Target, a universal stress protein from Burkholderiaceae: MEHVAPRGLETRMFERILVALDRGRASRCALHKAVDIARSANAKVTAVFVLDHHLTAVDVLRDISEERIFRLFLHEEAENELRYARKMFSSNGVKGRTSMIDTSGESVADAICRAAITENADLVVIGHREPTAFQKIFGNVTSKVVKKSDAFVLLVSEGEEDHIRAGASR

Starting design, an 80-residue minibinder: PPPQTVRARAADGDPDTSLEVTRTGDTLRTRLRDGGFTMYDTLDLSDWTPDEVVEDIRELFENFGLDEAALPDVDAMIRA

Predicted starting complex, target first:
Amino acid sequence: MEHVAPRGLETRMFERILVALDRGRASRCALHKAVDIARSANAKVTAVFVLDHHLTAVDVLRDISEERIFRLFLHEEAENELRYARKMFSSNGVKGRTSMIDTSGESVADAICRAAITENADLVVIGHREPTAFQKIFGNVTSKVVKKSDAFVLLVSEGEEDHIRAGASR
Amino acid sequence: PPPQTVRARAADGDPDTSLEVTRTGDTLRTRLRDGGFTMYDTLDLSDWTPDEVVEDIRELFENFGLDEAALPDVDAMIRA
């Protein structure tokens, strides 16, 4: 019987970490955790922010001018979080970069998976704020990433403790 | 100094696939378009070796089928 799961992350050599950011405070907790892991592993980090265009009520009332203003707002929010990430990289001596993803037709989970594959990530760190939205995003990202690349997925929550177990062992 | 920009199109002529690389000082920005997917990367060149950056961009060219004629210009931009 040889499939008892390893306990710690040090049994794997992480080289490229992807952390998914959004507007919430759990996102910054995920970023801090990704930076801590990268420092210990001497890994590169990519912080990704996926623009979410699912604002149905705004879509009903939009014209060209309103659409431009809305897109500028979305870009500004993303840039603020990505700038914070770049500052965290610099302040902690971590090799990092940021990526803003704008997509029409892909879900947020699909975009995160595509980014993880493109960056050859071996660890994907995801923060969550809402349990319901979390389970859908986590399930989609985990199944796609694990199927294509032996990457680990780490979940980080605000406040209490991290759920460190990437996937169910066994 | 004014930004330097290099543009690449798909090698097969697909109008929906392109890359734009812009350097301002030590900041390198890329905009990759592939259909409805757009990815905007930002990287501080002072934190990376030029070889690492060039290799990552070569992988983008390969993965998205971009015309490699632009690669020497990107290499020169990164090493400037």
């Amino acid at each position: 019987m040889e499939h008892v799961a390893p306990r710690g992350l040090e049994t794997r050599m992480f080289e490229r970490i992807l952390v998914a950011l959004d507007r919430g405070r759990a996102s910054r907790c995920a970023l801090h955790k990704a930076v801590d892991i990268a420092r210990s592993a001497n890994a590169k980090v990519t912080a990704v922010f996926v623009l979410d265009h699912h604002l149905t009520a705004v879509d009903v009332l939009r014209d060209i001018s309103e659409e431009r203003i809305f897109r500028l707002f979305l870009h500004e929010e993303a840039e603020n979080e990505l700038r914070y990430a770049r500052k965290m990289f610099s302040s902690n001596g971590v090799k990092g970069r940021t990526s803003m993803i704008d997509t029409s037709g892909e879900s947020v989970a699909d975009a995160i998976c595509r980014a993880a594959i493109t960056e050859n990530a071996d660890l994907v760190v995801i923060g969550h704020r809402e349990p319901t939205a979390f389970q859908k995003i986590f399930g989609n990202v985990t199944s796609k990433v694990v199927k294509k690349s032996d990457a680990f997925v780490l979940l980080v929550s605000e406040g209490e403790e991290d759920h460190i177990r990437a996937g169910a062992s066994r | 100094p004014p930004p330097q920009t290099v543009r690449a199109r798909a090698a097969d002529g697909d109008p929906d696939t392109s890359l734009e690389v812009t350097r301002t000082g030590d900041t390198l920005r890329t905009r990759l378009r592939d259909g409805g997917f757009t990815m905007y990367d930002t990287l501080d060149l002072s934190d990376w070796t030029p070889d690492e950056v060039v290799e990552d961009i070569r992988e983008l060219f390969e993965n998205f089928g971009l015309d490699e004629a632009a690669l020497p210009d990107v290499d020169a931009m990164i090493r400037a």

The site centres on a target strand running from Gly96 to Thr103, which pairs with the binder's fourth strand through backbone hydrogen bonds. The target offers nonpolar side chains at Met100 and Ile101, and positive charges at Arg16, Lys44, Lys95, Arg97 and Arg114.

None of these binders has been made or tested; all structures and binding effects are predictions. Each variant is built from and compared with the reference, the best design so far.

## Phe37 and Pro72

Problem: True or false: with Phe37 to Trp and Pro72 to Ala, the binder no longer binds as well as the starting design?

Solution: False; it is predicted to bind better, and becomes the reference. Trp37, like Phe37, rests against target Ile101 and Arg114, and its larger ring may cover them more fully. Position 72, in the binder's second helix, makes no lasting target contact before or after. Neither mutation is tried alone, so the credit cannot be divided.

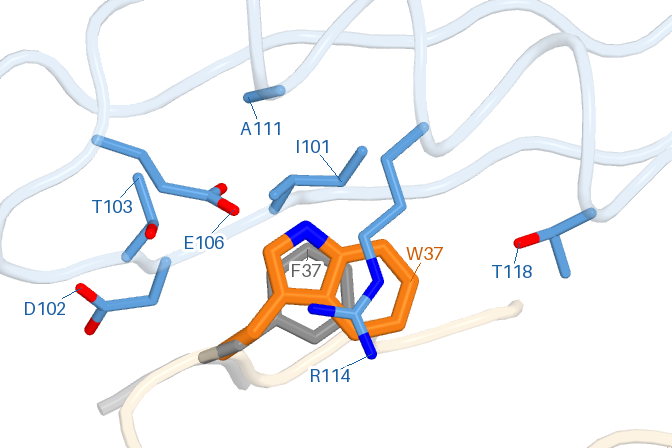
Phe37 to Trp, with the old side chain gray, the new one orange, and target residues including Ile101 and Arg114 blue. The close-ups each come from a single predicted structure, whose polar contacts are dashed; the discussion ignores those that don't recur across predictions.

## Leu43 and Asp47

Problem: Could Leu43 to Ile with Asp47 to Gln boost affinity?

Solution: No, predicted binding stays about level, and the reference is kept. Ile43 lies against target Arg97 as leucine does, while loop residue 47 still only grazes target Ser90 and Lys95. Similar contacts fit the similar result.

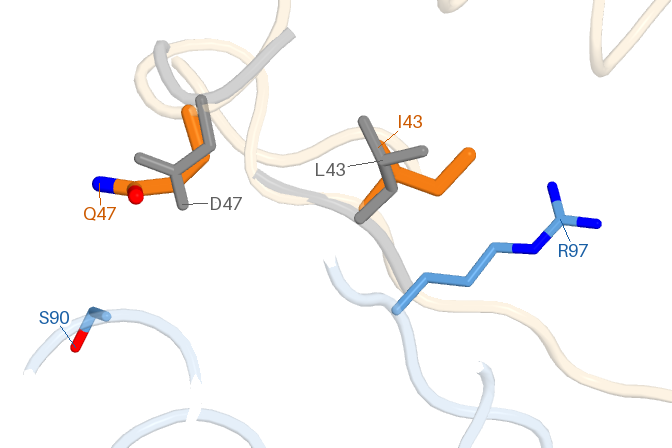
Leu43 to Ile and Asp47 to Gln, with target Ser90 and Arg97.

## Proline at 52

Problem: Does Glu52 to Pro leave affinity intact?

Solution: No, predicted affinity drops sharply. Glu52, in the binder's first helix, lies against target Lys95 and forms a salt bridge with it. Proline removes the charge and may also distort the helix. The variant cannot be placed reliably on the target, so both explanations are inferences.

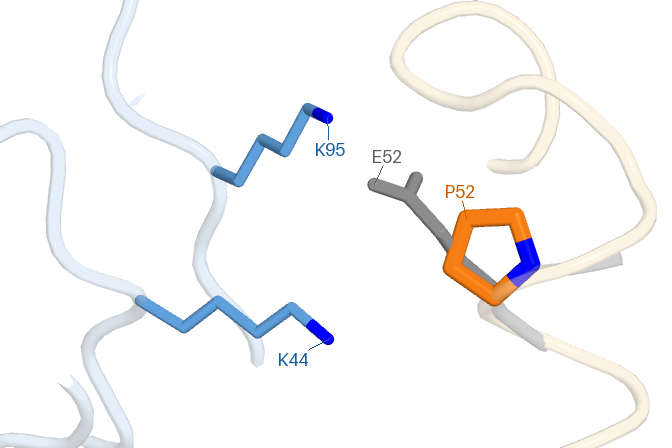
Glu52 to Pro, overlaid on the reference pose, with target Lys44 and Lys95.

## Tyr40 and Glu52

Problem: Is a variant with Tyr40 to Phe and Glu52 to Asn likely to gain or lose affinity?

Solution: It is predicted to lose a great deal, and no dependable binding arrangement emerges. In the reference, Tyr40 touches target Met100 and shares a backbone hydrogen bond with it. Phenylalanine could in principle do both, whereas neutral Asn52 cannot form the salt bridge to target Lys95. That casts suspicion on position 52, without excluding a role for the lost tyrosine hydroxyl.

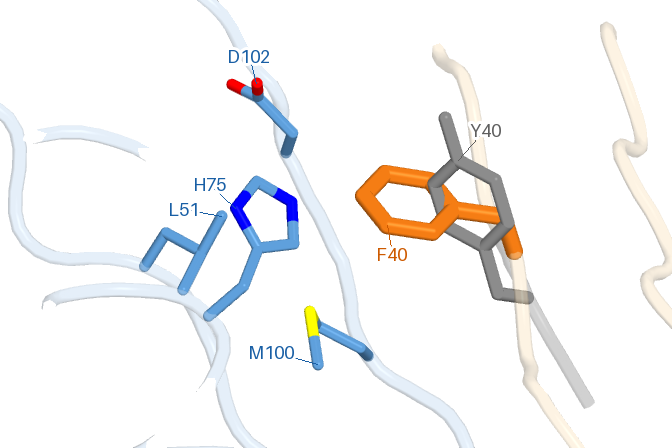
Tyr40 to Phe, with target Leu51, His75, Met100 and Asp102.

## Alanine at 41

Problem: Is Asp41 to Ala expected to enhance or reduce affinity?

Solution: It is expected to reduce it greatly. Asp41, on the binder's pairing strand, hydrogen bonds to target Ser99 but sits near the like charge of target Glu119. Alanine only brushes target Thr98 and Ser99. Losing the hydrogen bond appears to cost more than relieving the repulsion gains.

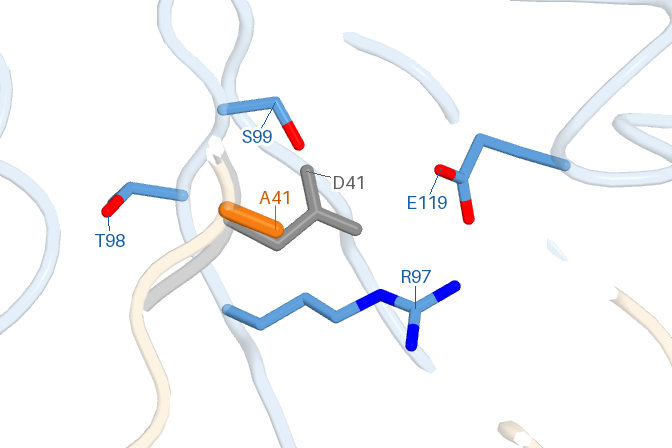
Asp41 to Ala, with target Arg97, Thr98, Ser99 and Glu119.

## Trp48 and Phe64

Problem: What is the binding consequence of Trp48 to Gln with Phe64 to Asp?

Solution: Greatly reduced predicted binding, with no trustworthy placement on the target. In the reference, Trp48 reaches from a loop to target Lys44, Lys95 and Gly96, while Phe64, in the first helix, meets target Thr118. Replacing both aromatic side chains with smaller polar ones probably removes packing and might unsettle the binder's fold. Their separate effects are unknown.

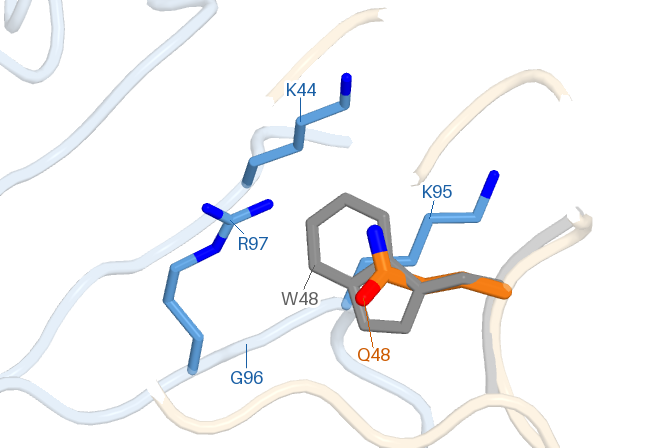
Trp48 to Gln, overlaid on the reference pose, with target Lys44, Lys95, Gly96 and Arg97.

## Trp37 and Leu43

Problem: True or false: with Trp37 to Asp and Leu43 to Gln, the binder no longer binds as well as the reference?

Solution: True; predicted binding is far weaker. Asp37 forms a salt bridge with target Arg114 and hydrogen bonds to target Thr103 and the Ser104 backbone. However, it gives up the ring's packing against Ile101 and Arg114, and approaches the target's negative Glu106. Gln43 still meets target Arg97.

Elsewhere, binder Asp41 gains packing with target Ser99, but binder Gly36 loses its backbone bond to Ser104, and binder Asp56 its packing with Arg97. The new polar contacts seem not to repay these losses, though either mutation could be responsible.

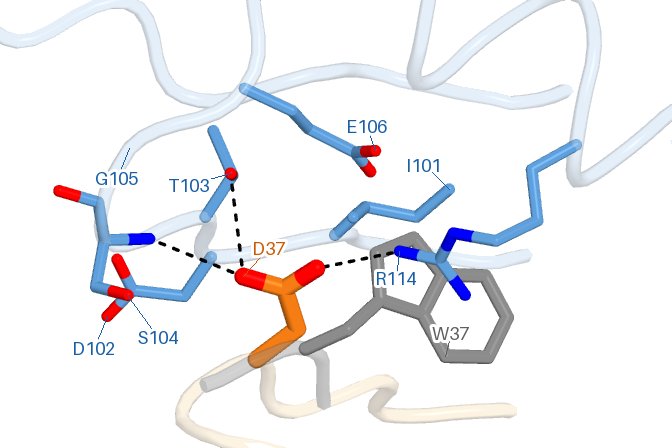
Trp37 to Asp, with target Ile101, Thr103, Ser104, Glu106 and Arg114.

## Leucine at 52

Problem: Could Glu52 to Leu boost affinity?

Solution: No, modelled binding falls steeply, and the bound arrangement becomes uncertain. Leucine suits a helix but cannot form a salt bridge with target Lys95. Since the proline and asparagine variants also fare badly, the missing negative charge is the simplest shared explanation.

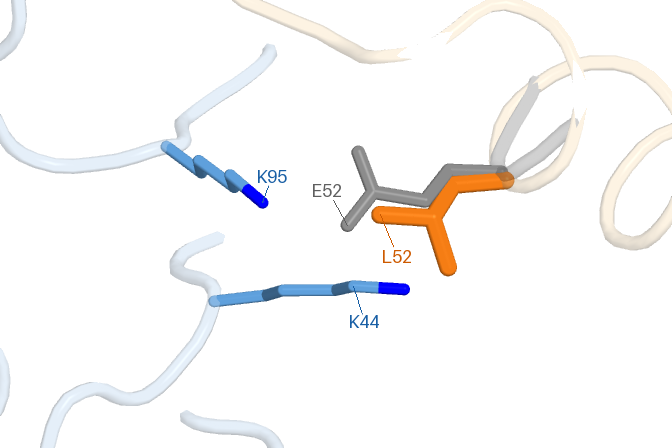
Glu52 to Leu, overlaid on the reference pose, with target Lys44 and Lys95.

## Phenylalanine at 47

Problem: Does Asp47 to Phe leave affinity unchanged?

Solution: No, predicted affinity increases, and this variant becomes the reference. Asp47 only skims target Ser90 and Lys95, whereas the phenylalanine ring settles against Ser90, on a target helix. The earlier Gln47 variant also removes the charge, with no gain, so added packing is the likelier cause.

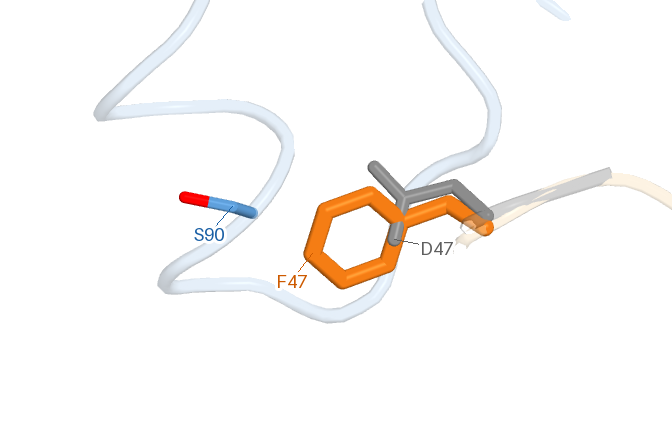
Asp47 to Phe, with target Ser90.

## Phenylalanine at 43

Problem: Is the Leu43 to Phe variant likely to gain or lose affinity?

Solution: It is predicted to lose affinity, so Leu43 stays. Both side chains lie against target Arg97, but other contacts shift. The salt bridge with target Arg16 passes from binder Asp56 to Glu59, binder Trp37 reaches target Ala111, and binder Asn63 hydrogen bonds to the backbone of target Thr118. The bulkier ring may nudge the binder out of position, although the contacts do not clearly explain the loss.

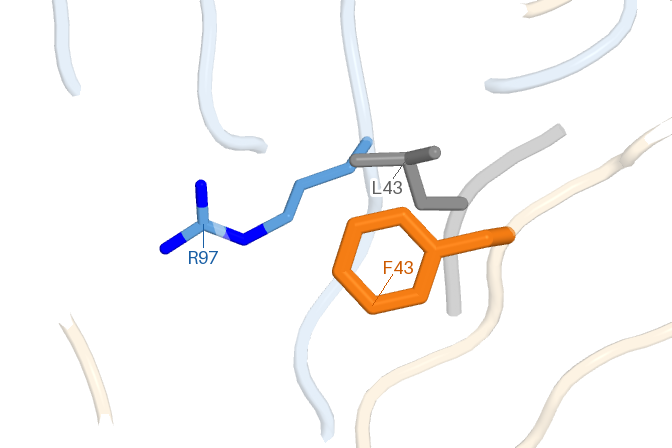
Leu43 to Phe, with target Arg97.

## Serine at 41

Problem: Is Asp41 to Ser expected to enhance or reduce affinity?

Solution: It is expected to enhance it, and the variant becomes the reference. Serine keeps the hydrogen bond to target Ser99, which alanine cannot make, and removes the negative charge near target Glu119. This apparently outweighs losing the salt bridge that Asp41 makes with target Arg97 in the outgoing reference. Binder Met39 also gains packing against Glu119, and binder Glu52 against target Lys44.

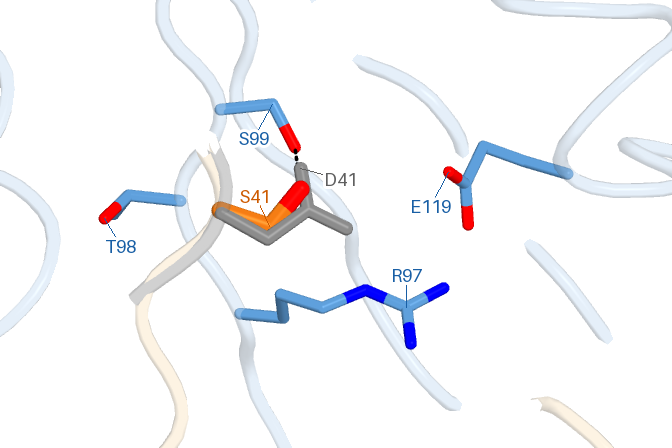
Asp41 to Ser, with target Arg97, Thr98, Ser99 and Glu119.

## Asn63 and Glu68

Problem: What do Asn63 to Gln and Glu68 to Met together mean for binding?

Solution: Essentially unaltered predicted binding, so the reference stands. Asn63, in the binder's first helix, has no stable target contact, while the longer glutamine hydrogen bonds to the backbone of target Thr118. Position 68, in the second helix, makes no lasting contact with either side chain.

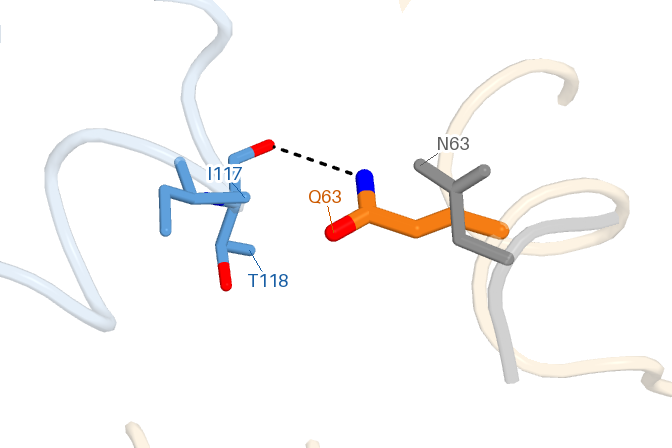
Asn63 to Gln, with target Ile117 and Thr118.

## Glutamine at 63

Problem: True or false: with Asn63 to Gln alone, the binder no longer binds as well as the reference?

Solution: False; computed binding is about the same, and Asn63 is retained. Gln63 again bonds to the backbone of target Thr118, and here also leans against that residue. The cost of ordering a flexible side chain and displacing its water may cancel the benefit.

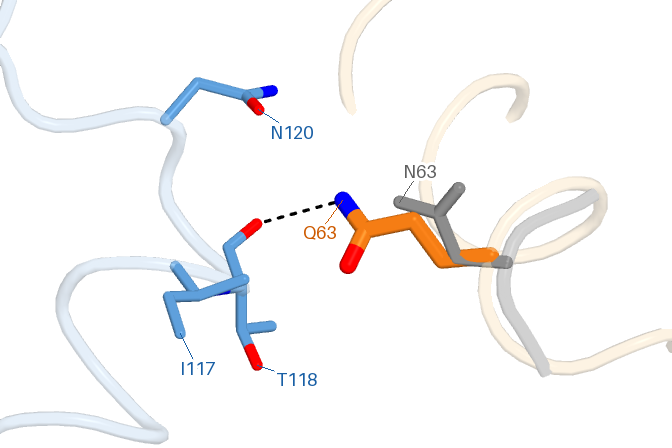
Asn63 to Gln, with target Ile117, Thr118 and Asn120.

## Phenylalanine at 71

Problem: Could Leu71 to Phe boost affinity?

Solution: No, predicted binding stays roughly level, and the mutation is not kept. Neither side chain engages the target consistently from this spot in the second helix. Binder Trp37 picks up contacts with target Ala115 and Thr118, without evident benefit.

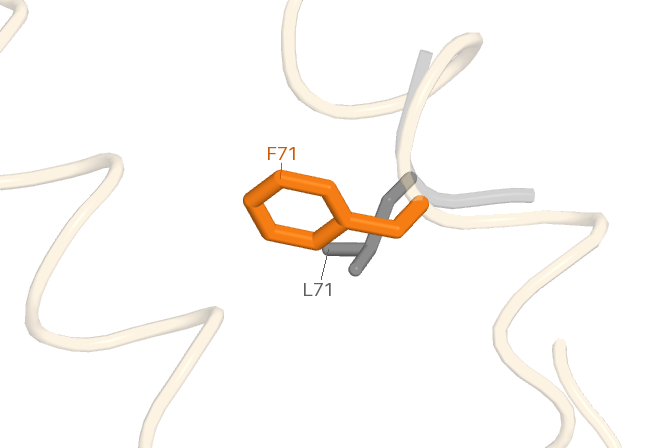
Leu71 to Phe, with no target residue near enough to draw.

## Methionine at 68

Problem: Does Glu68 to Met alone leave affinity intact?

Solution: Yes, predicted affinity is essentially intact, and the reference is unchanged. Neither glutamate nor methionine holds a target contact here, which probably explains why the charge matters little.

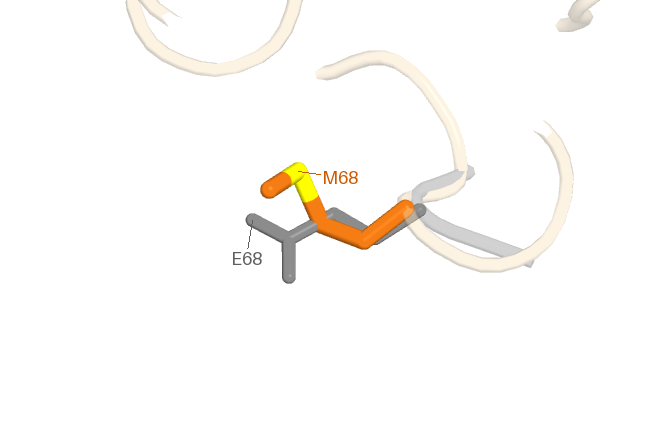
Glu68 to Met, with no target residue close enough to show.

## Asparagine at 12

Problem: Is the Asp12 to Asn variant likely to gain or lose affinity?

Solution: Likely neither; predicted affinity holds, and Asp12 stays. This binder loop position has no persistent target contact as either acid or amide. Binder Trp37 gains a contact with target Thr118, to little apparent effect.

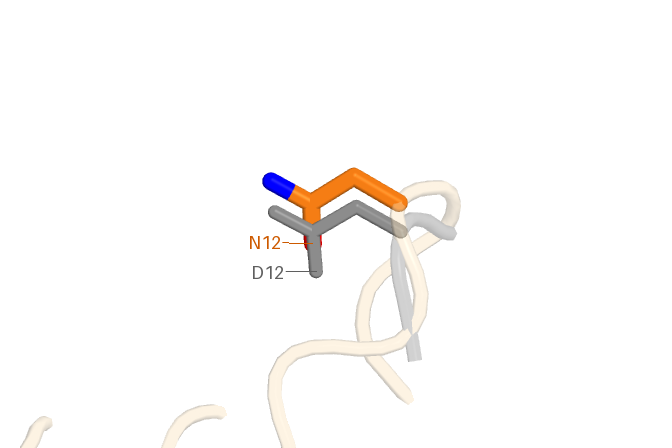
Asp12 to Asn, with no target residue near enough to appear.

## Proline at 38

Problem: Is Thr38 to Pro expected to enhance or reduce affinity?

Solution: It is expected to reduce it severely. Thr38 shares a backbone hydrogen bond with target Asp102. Proline, which lacks a backbone NH, only grazes target Met100, Ile101 and Asp102.

Its neighbours in the binder lose contacts too: Asp34 its salt bridge to target Arg114, Gly36 its backbone bond to target Ser104, and Trp37 its packing against Ile101, meeting target Glu106 instead. This end of the strand pairing appears to come apart.

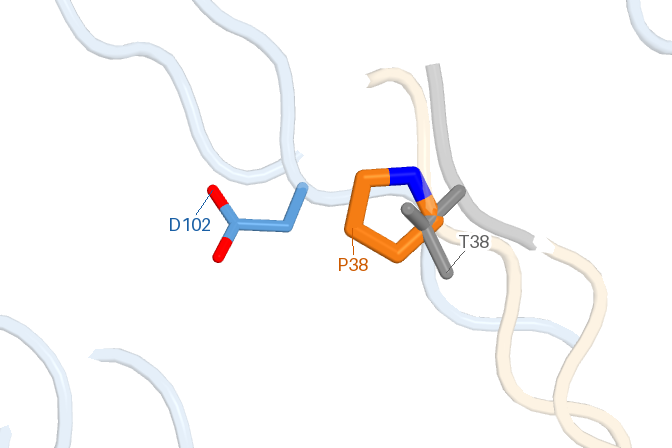
Thr38 to Pro, with target Asp102.

## What the target wants

The best design is the Asp41 to Ser variant, which also carries Phe37 to Trp, Asp47 to Phe and Pro72 to Ala. It is predicted to bind far better than the starting design, and its interface is modelled with confidence.

Final sequence: PPPQTVRARAADGDPDTSLEVTRTGDTLRTRLRDGGWTMYSTLDLSFWTPDEVVEDIRELFENFGLDEAALADVDAMIRA

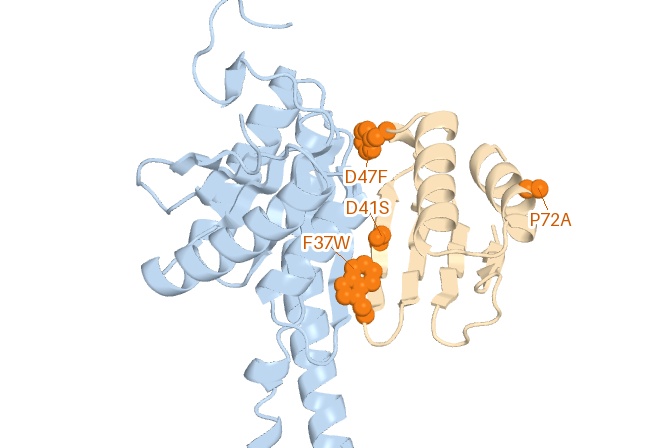
The final complex, with the target pale blue, the binder pale orange, and side chains that differ from the start as orange spheres.

The predictions favor an unbroken strand pairing, with binder Gly36, Thr38, Tyr40 and Thr42 bonded backbone to backbone with target Ser104, Asp102, Met100 and Thr98. Along that binder strand, they favor a small neutral hydrogen-bonding residue at 41 for target Ser99 and an aliphatic one at 43 for target Arg97. A large aromatic at 37 seems to suit target Ile101 and Arg114, though that evidence comes from paired mutations.

Beyond the strand, they favor phenylalanine at 47 against target Ser90 and a negative charge at 52 for target Lys95. Binder Trp48 and Phe64, changed only together, look worth keeping. Binder Asp34 and Asp56 pair with target arginines, but are never varied.

The predictions disfavor proline in the pairing strand, alanine at 41, phenylalanine at 43 and an uncharged residue at 52. The mutations tried at binder positions 12, 63, 68 and 71 make little predicted difference, even when they add contacts.